The binder covers a patch of short helices and connecting loops on a LysM domain-containing protein from Bdelloidea. It is a 114-residue nanobody, numbered sequentially rather than by an antibody scheme. All structures and binding outcomes here are computed, and none has been measured.

Target sequence: MSQYVVKAGDNLWDIAEKLLGDGHRHEEIQRINNLTSADIRPGQILMIPGQGHGATNHVTTSHSNISHGNTSISKDEFDTALTSNNYPVQHRKYDYFIQSIDDASIATKSEAAMYLATLLHESSGLRVTKENPNSESNRAYGTYIGRGYIQLSSEANYRAASHDLGEDYVTYPDSVSQDPHAWNVSAWYWKNQVHQHVKNGFTATVTHGIRPLEPHIHERKIIYGNVCKAFHVHQQQ

Starting binder: DVQLQESGGGLVQAGGSLRLSCAASGSIDTDANKGWWRQAPGKEREFVARITSDGQTDLADSVKGRFTISIDSAENTLALQMNRLKPEDTAVYYCFAVVFNIYWGQGTQVTVSS

This is the structural model for those sequences.
């Protein structure tokens, strides 16, 4: 989180556009600063999200069984989550997955099951990290089609991820389709846009956090159920 | 939540023109990709046109040269100008907006008689 001193003629939209690259993010500035209106005055100090989301988690590729309350997931559980959904084992991705749980601030094994089930569905078992750019459904998104394990889509999301992760995914969007960016972006999106819906169950998590009007909700629930069994956790509807 | 409402549909003879409009509520849509999809009876939804916040456009091959997508700055609305209409253009036309997620309108019927 960074600080900005309001100047004469500033408004929240223009500040968000300049500093966050997206004027729509003025609502984030309002929330962080507990503003009840859009009125701001010269000399006022605003806390700005994106480049300073508090303490930065150190990103390492060390593998470990670090316990975060109820989020300890073994390699056997991870492998079973894939194979029970008829996906091949991904030998080189377990450590990335464990790190991504930490990066997403996922505090329970139950939420980790929702997270992995979503990634498995979006990426066909952690294998497909870029949508077909010529599909008609992706023409709405233009350059910023789905990439990464979570299928990050839209310019607004690419721009926000770039600011928050210190990357330039706007100029180099294909970076999102490659490790470690595919994991970093997945964790970032989950933490910022999906986590808030988890308490309302899996269906709400998907429809409010991932895809409104999801035509494949039944298919996602099957994957989620299999991941829950692999993780030895209760399935939440 | 973003709510979108189309208007301007109707019945027109082949070769004629229509102008569709789309208004948004509850959104800040100046930075969103916006556009139009259509669905003819018995067919899947088909992309028609998209305009980005910086004015770049993409149109389906079937409508290039006949349709123009634009932002009406006076009304702050999305528009689709449809010229030289053909019976094959008969469909329900839906506007959409992409901010973080994609949002759809309820649709407006366009019928092109031969």
């Amino acid at each position: 989180m960074s600080q900005y001193v309001v100047k004469a003629g500033d408004n929240l939209w223009d500040i968000a556009e300049k500093l966050l690259g997206d004027g729509h993010r003025h609502e984030e500035i309002q929330r962080i600063n507990n503003l009840t209106s859009a009125d701001i005055r010269p000399g006022q100090i605003l806390m700005i999200p994106g480049q300073g989301h508090g303490a930065t988690n150190h990103v390492t590729t060390s593998h470990s069984n670090i316990s975060h309350g109820n989020t300890s997931i073994s390699k056997d559980e991870f492998d079973t989550a894939l194979t029970s959904n008829n996906y091949p084992v991904q030998h080189r991705k377990y450590d990335y997955f464990i790190q991504s749980i930490d990066d997403a601030s996922i505090a329970t094994k139950s939420e980790a099951a929702m997270y992995l089930a979503t990634l498995l569905h979006e990426s066909s078992g952690l294998r497909v990290t870029k949508e077909n750019p010529n599909s008609e459904s992706n023409r709405a998104y233009g350059t910023y089609i789905g990439r990464g394990y979570i299928q990050l889509s839209s310019e607004a999301n690419y721009r926000a991820a770039s600011h928050d992760l210190g990357e330039d995914y706007v100029t180099y969007p294909d970076s999102v389709s490659q490790d470690p960016h595919a994991w970093n972006v997945s964790a970032w999106y989950w933490k910022n846009q999906v986590h808030q819906h988890v308490k309302n169950g899996f269906t709400a998590t998907v429809t409010h956090g991932i895809r409104p009007l999801e035509p494949h909700i039944h298919e996602r629930k099957i994957i989620y159920g299999n991941v829950c069994k692999a993780f030895h956790v209760h399935q939440q509807q | 939540d973003v709510q979108l409402q189309e208007s301007g549909g109707g019945l027109v003879q082949a070769g004629g023109s229509l102008r569709l409009s789309c208004a948004a509520s509850g959104s800040i849509d100046t930075d969103a990709n916006k556009g139009w999809w259509r669905q003819a009876p018995g067919k899947e939804r088909e992309f028609v046109a998209r305009i980005t916040s910086d004015g770049q456009t993409d149109l389906a091959d079937s409508v290039k040269g006949r349709f123009t997508i634009s932002i009406d700055s006076a009304e702050n609305t999305l528009a689709l100008q449809m010229n030289r209409l053909k019976p094959e253009d008969t469909a329900v036309y839906y506007c959409f907006a992409v901010v973080f997620n994609i949002y759809w309108g309820q649709g407006t019927q366009v019928t092109v008689s031969s």

At the outset, binder Trp37, Phe47, Arg50 and Phe96 lie against the target helix spanning Glu136 to Tyr141, and binder Asp58 forms a salt bridge with target Arg139. CDR3 reaches target Ser154, Ala156 and Asn157.

Round 1, V99Y+I102M, makes binding more likely by the model and becomes the running best. Binder Tyr99 keeps valine's backbone hydrogen bond to target Ser154, adds bonds to target Asn33 and the Ile45 backbone, and rests against Ile45 and Ala156. Binder Met102 settles on target Tyr141, which isoleucine only grazed. The pose shifts, and either longer side chain could contribute.

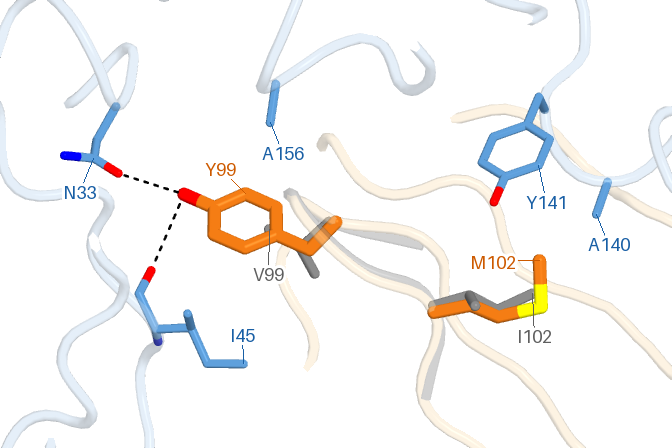
V99Y+I102M near target Asn33, Ile45 and Tyr141, with the old binder overlaid on the new pose (old side chains gray, new orange, target blue). Here and below, any dashes link polar atoms that lie close in one sampled model; the discussion ignores those that don't recur across predictions.

Round 2 tries D31M+N101R, and the model finds binding far less likely. Binder Asp31 and Asn101 only brushed target Glu155 and Gln3, respectively. The variant cannot be placed reliably, so contacts offer no explanation.

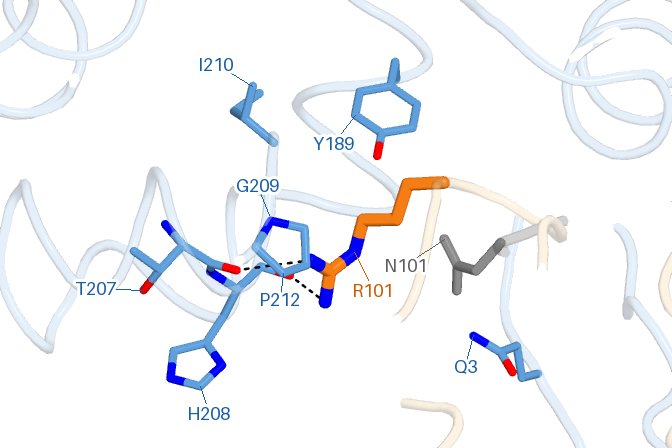
N101R with target Gln3, Tyr189 and His208.

In round 3, D29A+A32D+S53R+V98I is more likely to bind, by the model, and is carried forward. Where alanine had no stable partner, binder Asp32 forms a salt bridge with target Arg159 and bonds to the Ala156 backbone, despite lying against acidic Glu155. Binder Ile98 retains target Ala140 and Tyr141 but leaves Ser154. Binder Arg53 approaches the like charge of target Arg159, while binder Ala29 stays free. The pose shifts again, and no swap can be credited alone.

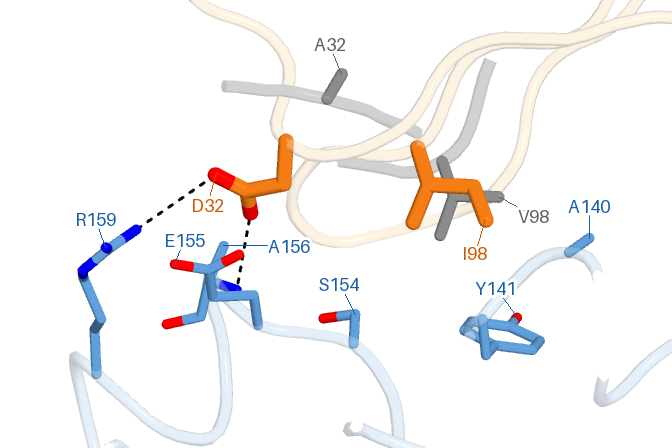
V98I and A32D with target Ala140, Tyr141, Glu155 and Arg159.

Round 4, D54S+Y99D, lowers the modelled likelihood of binding. Binder Asp99 keeps the backbone bond to target Ser154 but loses the ring's packing against Ala156, a plausible cost. Binder position 54 has no lasting contact either way, and binder Asn33 loses its hydrogen bonds to the target helix.

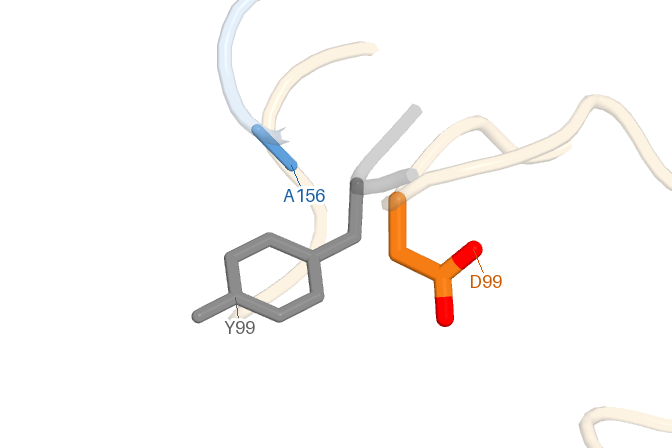
Y99D beside target Ala156.

With R50S+D58N+L59Y+F100I in round 5, predicted binding becomes far less likely. Binder Arg50, Asp58 and Leu59 all held target Arg139, while binder Phe100 lay on target Ala156 and Asn157. No dependable pose emerges, perhaps because both anchors are disturbed together.

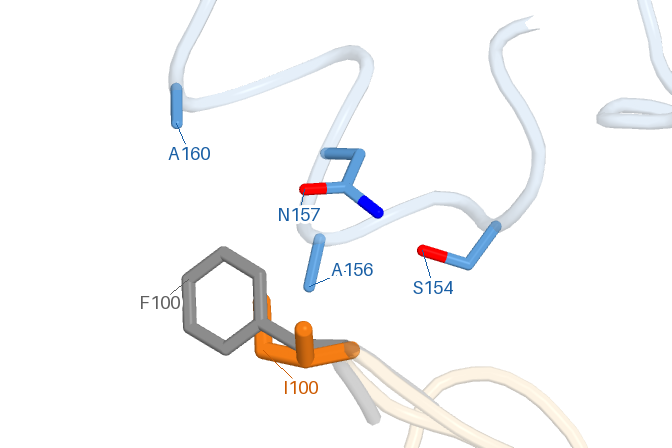
F100I, overlaid on the earlier design's pose, near target Ser154, Ala156 and Asn157.

Round 6 introduces D32T+M102I, which the model rates less likely to bind. Binder Thr32 gives up all of aspartate's contacts, and binder Ile102 only skims target Tyr141. A new salt bridge from binder Arg53 to target Glu155 apparently does not compensate.

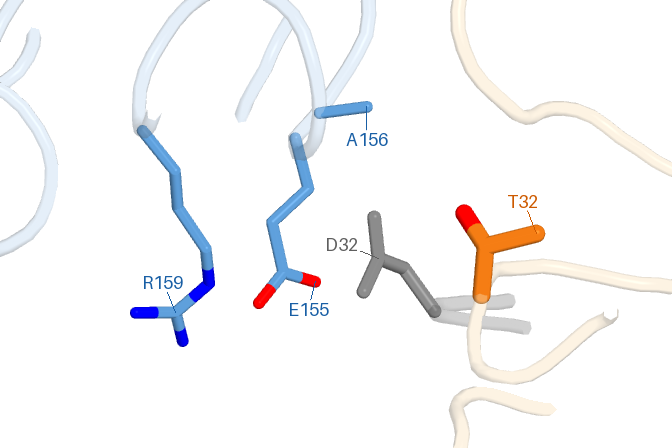
D32T with target Glu155, Ala156 and Arg159.

Round 7, T30S+D31M, raises the predicted likelihood of binding, and both swaps join the running best. Binder Ser30 meets target Gln44, which threonine did not, while binder position 31 remains unengaged. Binder Ser27, Arg53 and Ser73 gain contacts with target Gln44, Asn33 and Arg41, respectively, as the binder's own Asn33 loses its helix bonds. The benefit may come from this resettling.

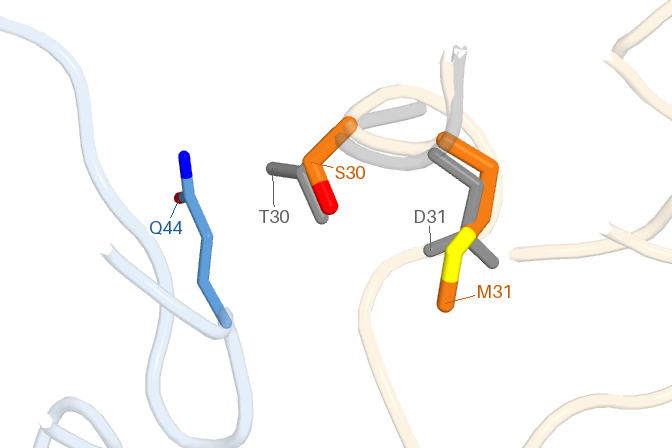
T30S+D31M near target Gln44, with the old binder overlaid on the new pose.

In round 8, S30L+D32N+R53S+Y99D is less likely to bind, by the model. Binder Leu30 and Ser53 disengage, and binder Asn32 keeps only its packing against target Glu155. Binder Asp99 loses tyrosine's hold on target Asn33, Ile45 and Ala156. This round alone cannot separate these losses.

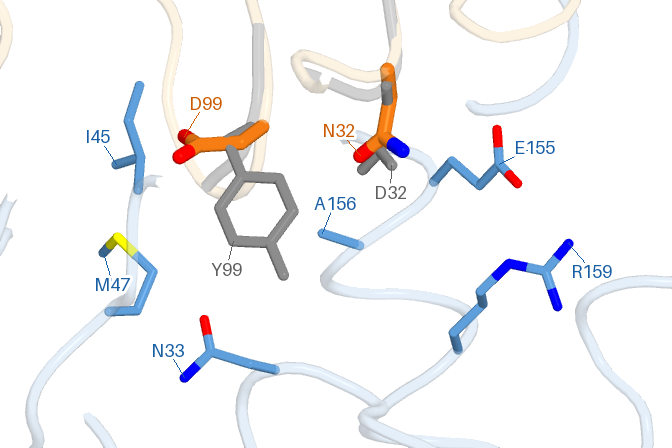
Y99D and D32N with target Asn33, Ile45, Glu155 and Arg159.

Round 9, D54S+Q56E, leaves binding about as likely in the model, so the running best stands. Neither CDR2 position steadily touches the target, before or after.

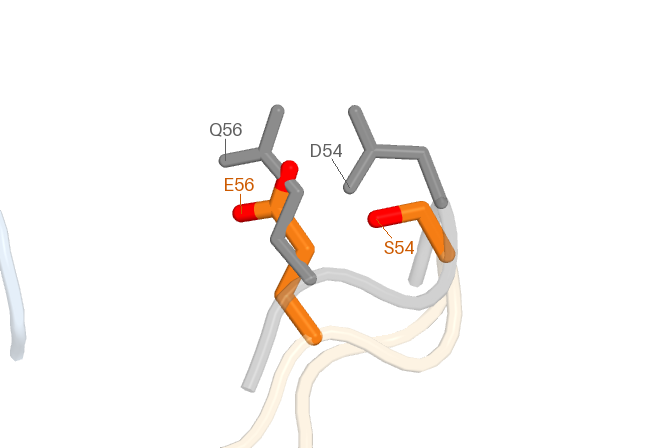
D54S+Q56E, with no target residue near enough to draw.

Round 10 tests D54S+T57I, with essentially no change in predicted binding, and is not kept. These binder positions also lie off the interface. The apparent tolerance of D54S points to Y99D as the liability in round 4.

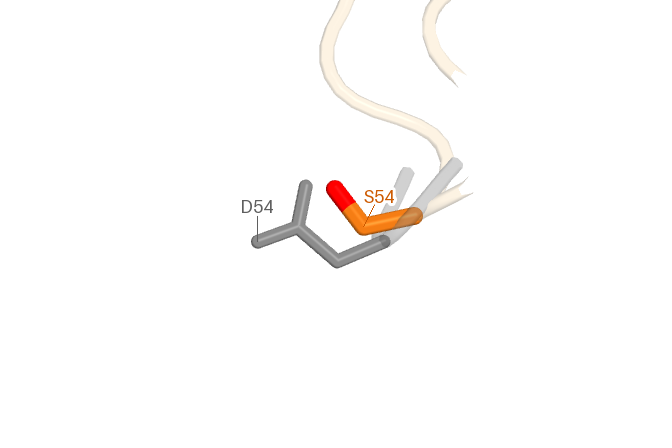
D54S, with no target residue within drawing range.

For N33I+F96M in round 11, the model makes binding far less likely. Binder Ile33 rests on target Tyr141, which asparagine only grazed, but binder Met96 loses phenylalanine's contact with target Ala140. Binder Ser30, Phe47 and Arg50 also shed packing contacts, suggesting that the pair loosens the wider fit.

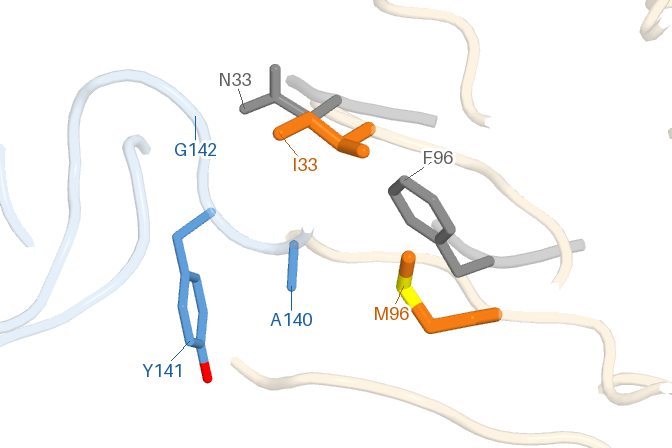
N33I+F96M with target Ala140, Tyr141 and Gly142.

Round 12, D32E+D58G+I98M+F100I, is far less likely to bind, by the model. The replaced binder residues supplied salt bridges to target Arg159 and Arg139 and much of the CDR3 packing. Without a trustworthy pose, the damage cannot be apportioned.

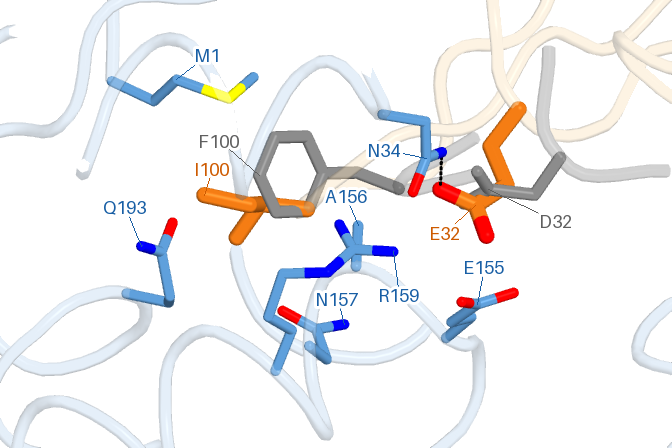
F100I and D32E with target Glu155, Ala156, Asn157 and Arg159.

In round 13, D32N+R53S is predicted to be about as likely to bind, and the running best stays. Binder Asn32 still touches target Glu155 and bonds to the Ala156 backbone, while binder Ser53 disengages. The salt bridge to target Arg159 disappears, but so do the like-charge pairings at both positions, which may balance it. The setback in round 8 therefore probably involves S30L, Y99D or both.

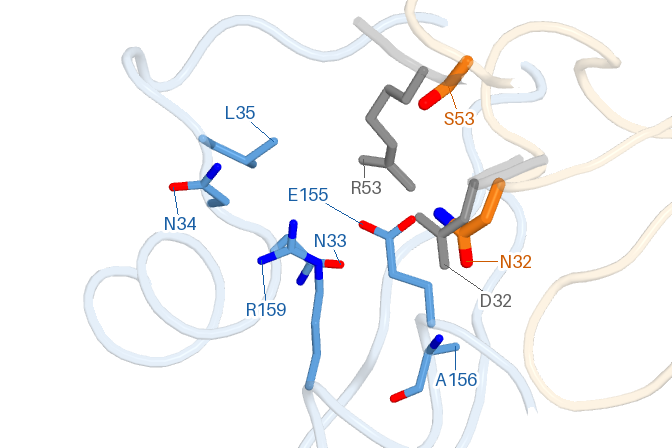
D32N+R53S with target Asn33, Glu155, Ala156 and Arg159.

Round 14 brings S27N+D32E, and modelled binding becomes less likely. Binder Asn27 trades target Gln44 for Arg41, and binder Ser30 also leaves Gln44. Binder Glu32 bonds to the target backbone but misses Arg159 while staying near Glu155, so the longer acid may keep the repulsion without the offsetting salt bridge.

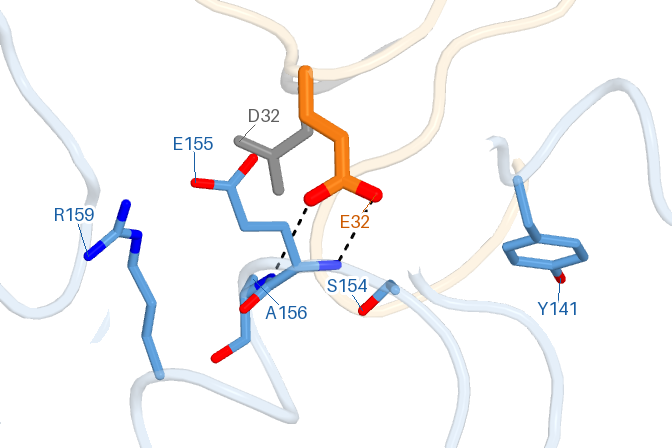
D32E with target Ser154, Glu155, Ala156 and Arg159.

Round 15, G26T+S27L+F96W+F100L, leaves the computed likelihood of binding about level and is not adopted. Binder Thr26 reaches target Val5, and binder Leu27 extends from target Gln44 to Arg41 and Gly43. Binder Trp96 preserves packing against target Ala140. Binder Leu100 retains target Gln3, Ala156 and Asn157 but loses Met47 and the Ser154 bond. Gains and losses may cancel.

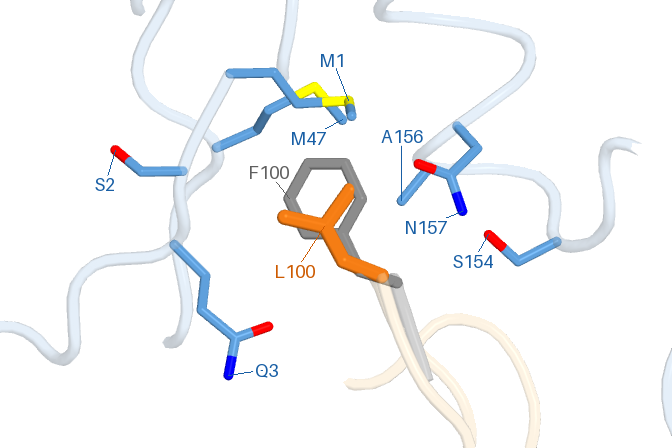
F100L with target Gln3, Met47, Ala156 and Asn157.

With R53N+F100I, round 16 yields a design less likely to bind, by the model. Binder Asn53 loses arginine's bond to target Asn33. Binder Ile100 still touches target Gln3 and Met47 but no longer packs against Ala156 and Asn157 or bonds to Ser154. Since binder Arg53 is replaced without net cost in round 13, the beta-branched isoleucine is the likelier cause.

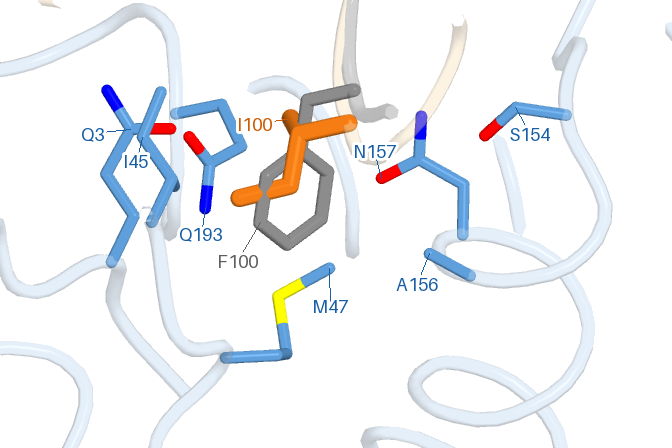
F100I with target Gln3, Met47, Ser154, Ala156 and Asn157.

Round 17, S30Q+D58N, reduces the predicted likelihood of binding. Binder Gln30 engages target Ile45 instead of Gln44. Binder Asn58 offers target Arg139 a neutral hydrogen bond in place of a salt bridge, probably a weaker attraction, although neither swap is isolated.

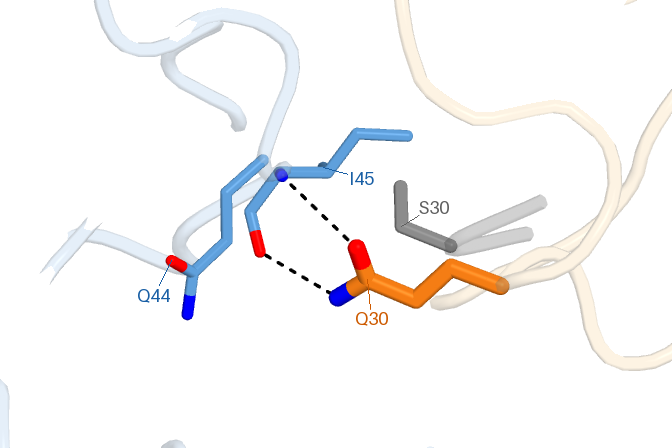
S30Q with target Gln44 and Ile45.

The overall best is the round 7 design, carrying D29A+T30S+D31M+A32D+S53R+V98I+V99Y+I102M. By the model, it is far more likely to bind than the start, and its interface is predicted with confidence.

Final binder: DVQLQESGGGLVQAGGSLRLSCAASGSIASMDNKGWWRQAPGKEREFVARITRDGQTDLADSVKGRFTISIDSAENTLALQMNRLKPEDTAVYYCFAIYFNMYWGQGTQVTVSS

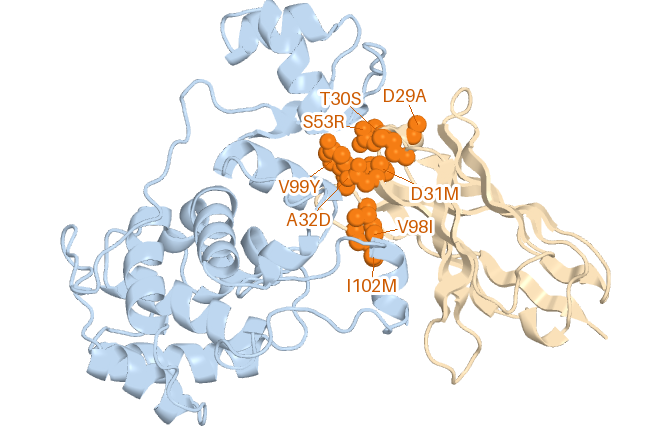
The final complex, with the target pale blue, the binder pale orange and side chains that differ from the start as orange spheres.

The predictions favor a binder that holds both the target helix around Arg139 and the surface around Ala156. At the helix, they favor an acid at binder position 58 and an aromatic ring at 96, supported by binder Trp37, Phe47, Arg50, Ile98 and Met102. At the second surface, they favor tyrosine at binder position 99, which both packs and hydrogen-bonds, and phenylalanine at 100, where leucine is tolerated alongside other swaps. In CDR1, they favor a small serine at 30 and aspartate at 32, or asparagine there when paired with binder Ser53.

Because every swap is tested in company, these preferences are inferences. On the same basis, the binder residues to avoid are Asp99, Ile100, Glu32, Thr32, an uncharged residue at 58, and Ile33 together with Met96. The swaps tried at binder positions 54, 56 and 57 offer no predicted gain.